# Designing a minibinder for translation initiation factor IF-3

The target was translation initiation factor IF-3 from the Patescibacteria group.

Target sequence: MKKYYNLNNRIHAPKLRVIDDGGKNLGVLKTSEALILAQEKELDLVEITDKIDPPVAKIMDFGQFLYEHKKSQQKAKIKAKKSETKGIRLSLRISKHDKDIRINQTKKFLDQGNKVKIEMKLMGRERQHFDLAKEIVNEFVDNLGENAIIEQPLIKQGGRLSVMVRKK

Starting binder: SRQLMERLIMVAKLFLEADDDDEDDFTEQIRDVIRRRIRILLQGMSAEGFSERARRALERMLSNDDFDKEEIRELIELLEKALQ

All structures and outcomes here were computed rather than measured, with each effect judged from a predicted interface.

## The middle of helix 2 and the loop before it

Pairing D20N with V33T lowered computed binding relative to the starting design, the initial baseline. Binder loop position 20 had no stable target contact as either Asp or Asn. Val33, in binder helix 2, had rested against target Phe62, whereas Thr33 only grazed Phe62, Gly63 and Leu66.

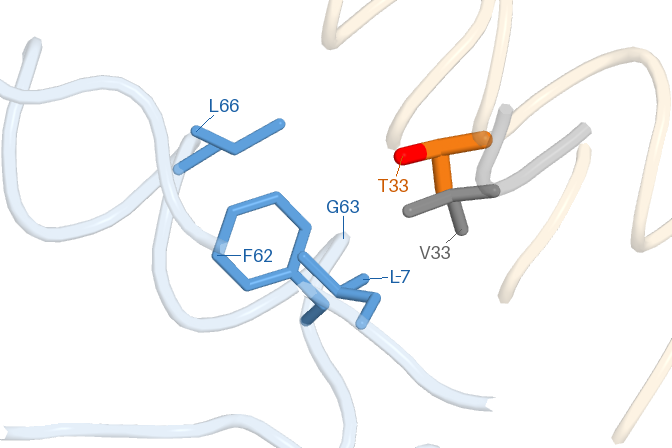
V33T beside target Leu7, Phe62, Gly63 and Leu66, with the old side chain gray, the new one orange and target residues blue. Here and below, any dashes link polar atoms that lie close in one sampled model; the text follows the consensus of the predictions, so the two can differ.

V33T alone also gave a poorer predicted binder. The packing against target Phe62 loosened again, and binder Arg36 lost its contacts with target Asn8 and Leu43, although Phe26 and Gln29 of the binder gained some packing. Threonine replaces one of valine's methyl groups with a hydroxyl, which probably suited this nonpolar patch less well.

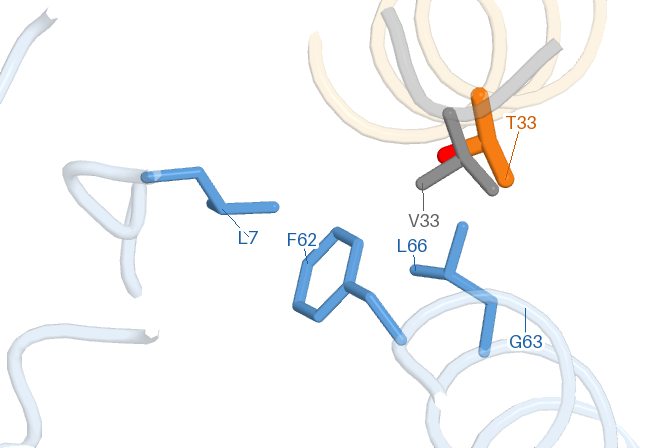
V33T as a single swap, near target Leu7, Phe62, Gly63 and Leu66.

The loop swaps D21Y and D66N were together expected to hurt. Binder Asp21 had formed a salt bridge with target Lys77, and the uncharged tyrosine found no lasting partner. Binder position 66 made no regular contact in either form, so the missing bridge was the likelier cause.

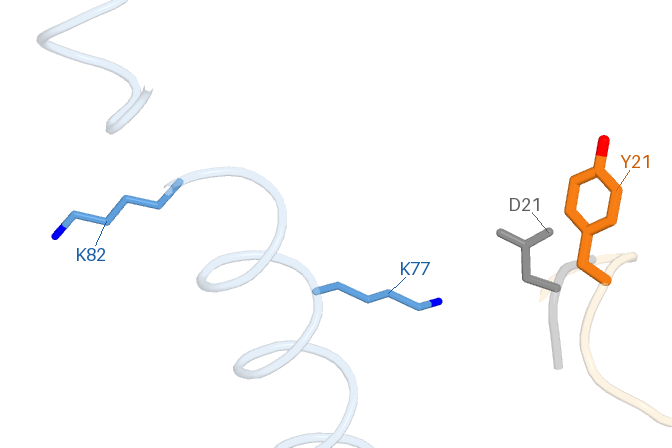
D21Y with target Lys77 and Lys82.

## Helix 1 and its neighbors on helix 2

A variant carrying V11Y and D24Q was expected to reduce affinity. In binder helix 1, Tyr11 kept valine's contact with target Gly63 and added a hydrogen bond to Asp61, but binder Ser1 and Leu4 both let go of target Glu42. Position 24, in helix 2, had no settled partner before or after. The bulky ring may have displaced the start of helix 1, though it was not tried alone.

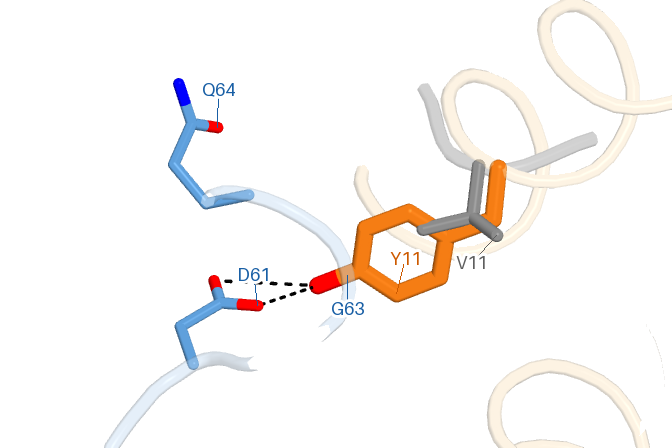
V11Y with target Asp61, Gly63 and Gln64.

Computed binding fell sharply with V33N and I40K, both in helix 2. In the baseline, binder Val33 lay against target Phe62 and Ile40 just brushed target Glu42. The variant could not be placed reliably on the target, so its contacts were unknown. A polar amide beside Phe62 was a plausible liability, as threonine had been, but the lysine may have contributed too.

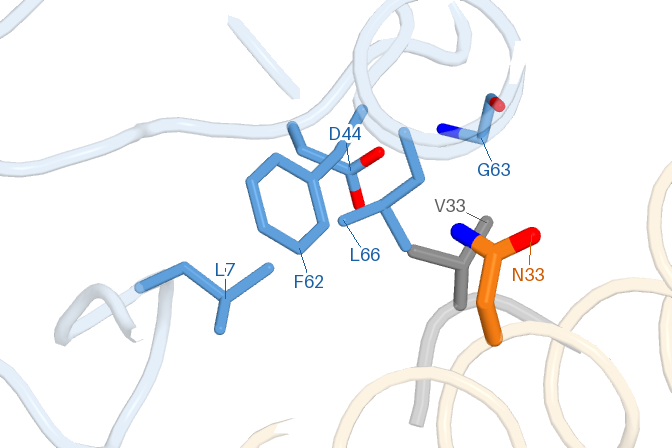
V33N with target Leu7, Asp44, Phe62, Gly63 and Leu66.

L4H with E17A made a far poorer predicted binder. The original residues held opposite ends of helix 1, with Leu4 against target Glu42 and Glu17 in a salt bridge with target Lys71. No dependable arrangement emerged for the variant. Alanine cannot form that bridge and histidine is more polar than leucine, so either swap could have mattered.

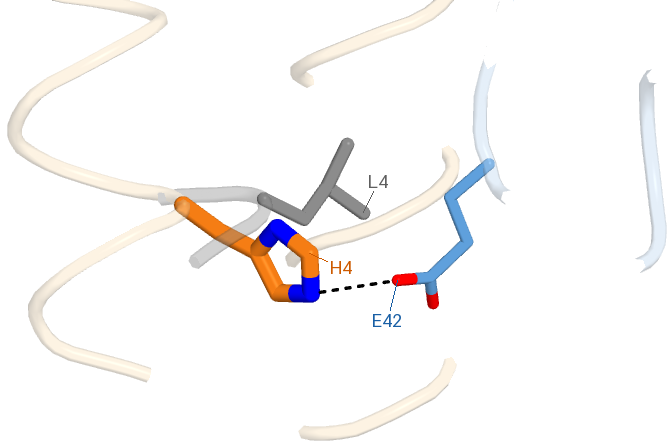
L4H with target Glu42.

The single swap R7M was expected to hurt greatly. Arg7, in binder helix 1, had donated a hydrogen bond to the backbone of target Glu42; with methionine, the binder's placement became uncertain. Methionine is also long but lacks charge and side-chain donors, which suggested that this acidic part of the target called for arginine's polar tip.

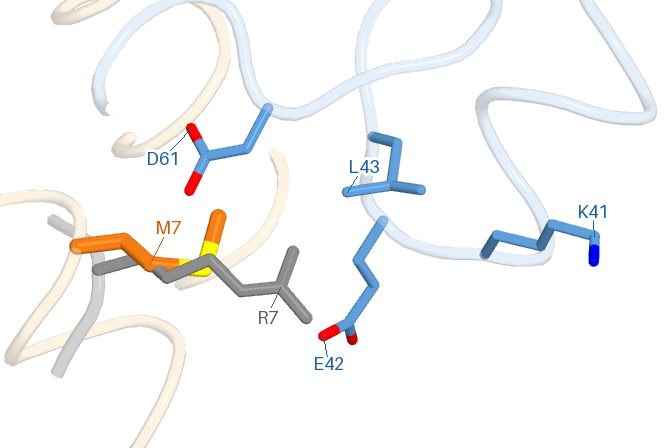
R7M with target Lys41, Glu42, Leu43 and Asp61.

With L14I, computed binding went down. Leu14 of binder helix 1 had nestled among target Leu66, Tyr67 and Lys70, while Ile14 met Gly63 and Tyr67. Other contacts disappeared too, including the bridge from binder Asp21 to target Lys77. Both side chains are hydrophobic and equal in size, so shape probably mattered: isoleucine branches closer to the backbone.

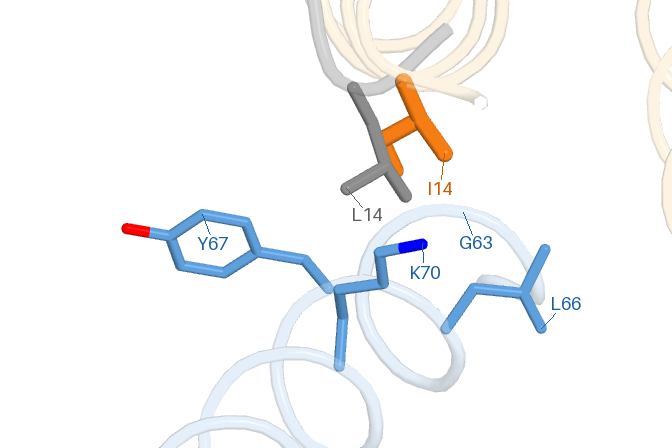
L14I with target Gly63, Leu66, Tyr67 and Lys70.

E17Y, a turn further along helix 1, was expected to reduce affinity. The salt bridge from binder Glu17 to target Lys71 vanished, and tyrosine made no persistent contact in its place. An opposite charge appeared to serve this lysine better than an aromatic ring.

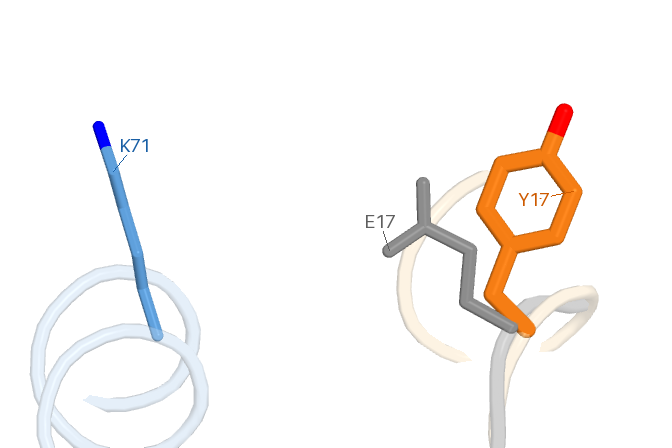
E17Y with target Lys71.

Combining L14S in helix 1 with R37F in helix 2 sent computed binding steeply down. Binder Leu14 had lain against target Leu66, Tyr67 and Lys70, and Arg37 had bridged target Asp44 and Asp61. The variant gave no trustworthy complex to inspect. It removed both a hydrophobic side chain and a complementary charge, and their effects could not be separated.

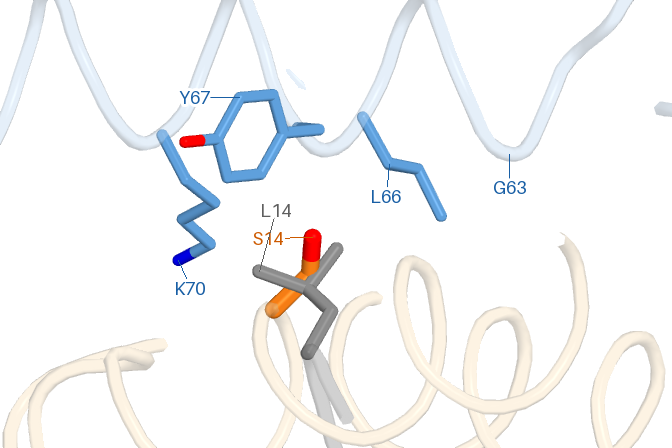
L14S with target Gly63, Leu66, Tyr67 and Lys70.

## Helix 2 along the target's N-terminal loop

D32Q was expected to enhance affinity, and this variant replaced the starting design as the baseline. Binder Asp32 had formed a salt bridge with target Arg10. Gln32 instead packed against target Leu7 and Arg10 and hydrogen-bonded to Tyr4. The longer, neutral side chain apparently fitted this loop well enough to outweigh the lost charge pair.

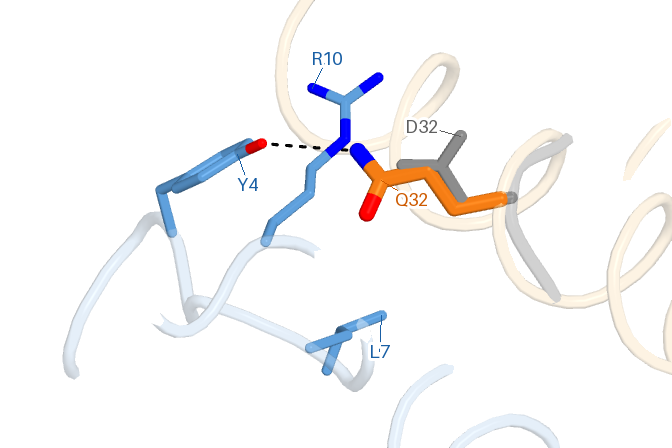
D32Q with target Tyr4, Leu7 and Arg10.

Adding R36W and R37K produced a better predicted binder, and both were carried into the new baseline. Binder Arg36 had touched target Asn8, hydrogen-bonded to the Leu43 backbone and formed a salt bridge with Asp44. Trp36 gave up the bridge but kept the backbone bond, added a hydrogen bond to Asn8 and spread across target Asn8, Asn9, Leu35 and Gln39. Binder Lys37 preserved arginine's bridges to target Asp44 and Asp61, while binder Gln43 lost its hydrogen bond to target Gln39. The broad indole ring offered a plausible explanation, but neither swap was tested separately.

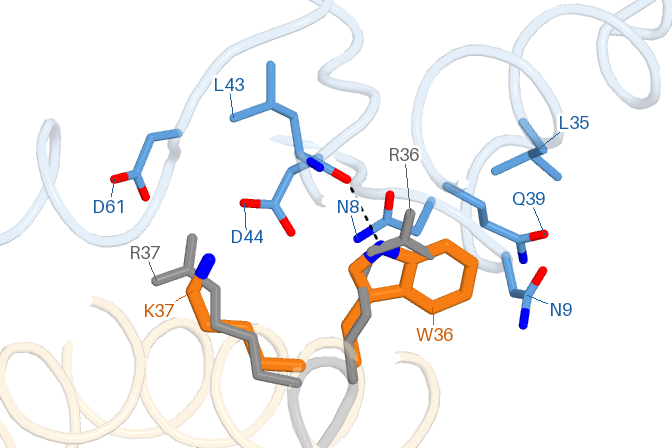
R36W and R37K with target Asn8, Asn9, Leu35, Gln39, Leu43, Asp44 and Asp61.

## The rim of the interface and beyond

D22E with R35Q left computed binding about level, so the baseline stayed. In the binder's loop, Glu22 retained aspartate's salt bridge to target Lys70 but not its packing. In helix 2, Gln35 removed a positive charge that had sat near target Arg10 and made no stable contact itself. Easing that repulsion brought no evident net benefit in this pairing.

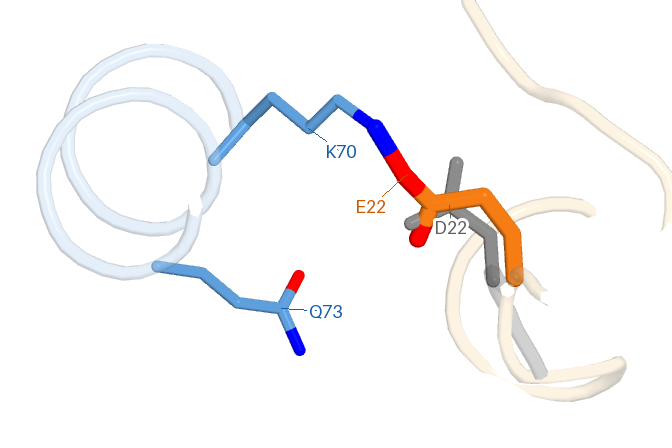
D22E with target Lys70 and Gln73.

I30M was expected neither to help nor to hurt, and was not kept. Both side chains at this helix 2 position only skimmed target Leu66, which probably left little to gain or lose.

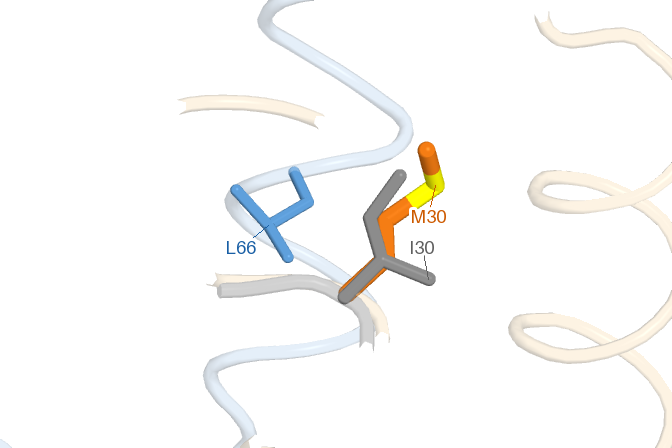
I30M with target Leu66.

Predicted affinity was essentially unchanged by E71D, which was also set aside. Binder position 71, in helix 4, kept its negative charge and had no consistent target contact either way. Binder Trp36 lost its packing with target Asn9 at no apparent cost.

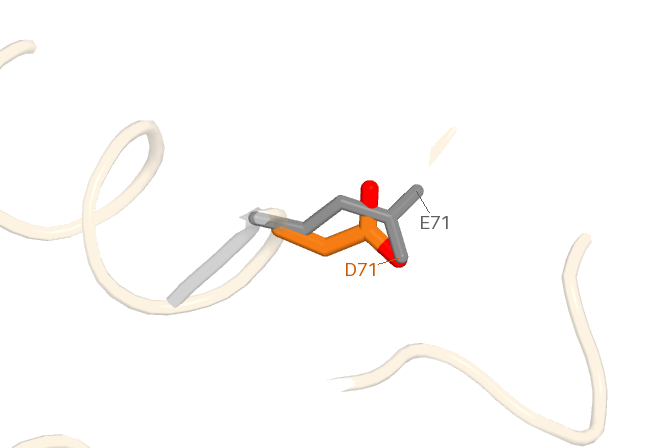
E71D, with no target residue near enough to draw.

## The face of the target's Phe62 helix

M10L and V33S together were expected to reduce affinity, and the baseline stood. In binder helix 1, Leu10 met target Gln64 and Tyr67 just as methionine had. In helix 2, Ser33 kept the contact with target Phe62 and added a hydrogen bond to Asp44. Although binder Arg7 gained contacts, Asp21 and Asp22 lost their bridges to target Lys77 and Lys70, and Leu14 traded target Lys70 for Gly63. The result fitted a preference for a nonpolar residue at position 33, though M10L may have shared the blame.

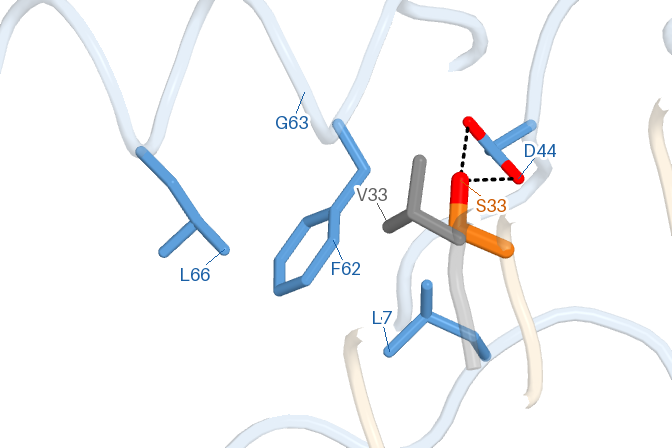
V33S with target Leu7, Asp44, Phe62, Gly63 and Leu66.

## The whole interface

The best design carried D32Q, R36W and R37K. It was a far better predicted binder than the start, and its interface was modelled with confidence.

Final binder: SRQLMERLIMVAKLFLEADDDDEDDFTEQIRQVIRWKIRILLQGMSAEGFSERARRALERMLSNDDFDKEEIRELIELLEKALQ

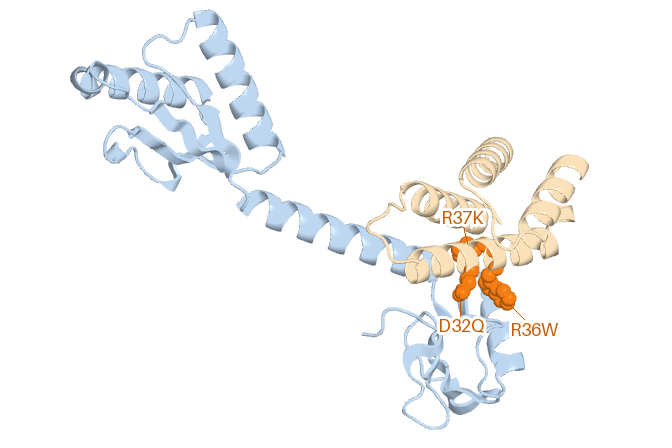
The final complex, with the target pale blue, the binder pale orange and the side chains changed by D32Q, R36W and R37K as orange spheres.

The predictions favored a nonpolar center, with binder Met10, Val11, Leu14, Phe26 and Val33 covering the target helix from Phe62 to Lys70. Leucine at 14 and valine at 33 did better than every variant that replaced them. Along the target's N-terminal loop, binder Gln29 packed and hydrogen-bonded, and glutamine was preferred to aspartate at 32. Tryptophan at 36 was favored in combination with lysine at 37.

Around that center, the favored design matched charges. Binder Arg7 and Lys37 both paired with target Asp61 in the final model, and Lys37 also reached Asp44. Acidic binder residues at 17, 21 and 22 met target Lys71, Lys77 and Lys70, respectively.

The predictions argued against polar residues at 33, branching near the backbone at 14, and removing the charge at 7 or 17. Tyrosine at 11 or 21 also looked unfavorable, though only in paired swaps, while conservative swaps at peripheral positions 30 and 71 offered no predicted gain.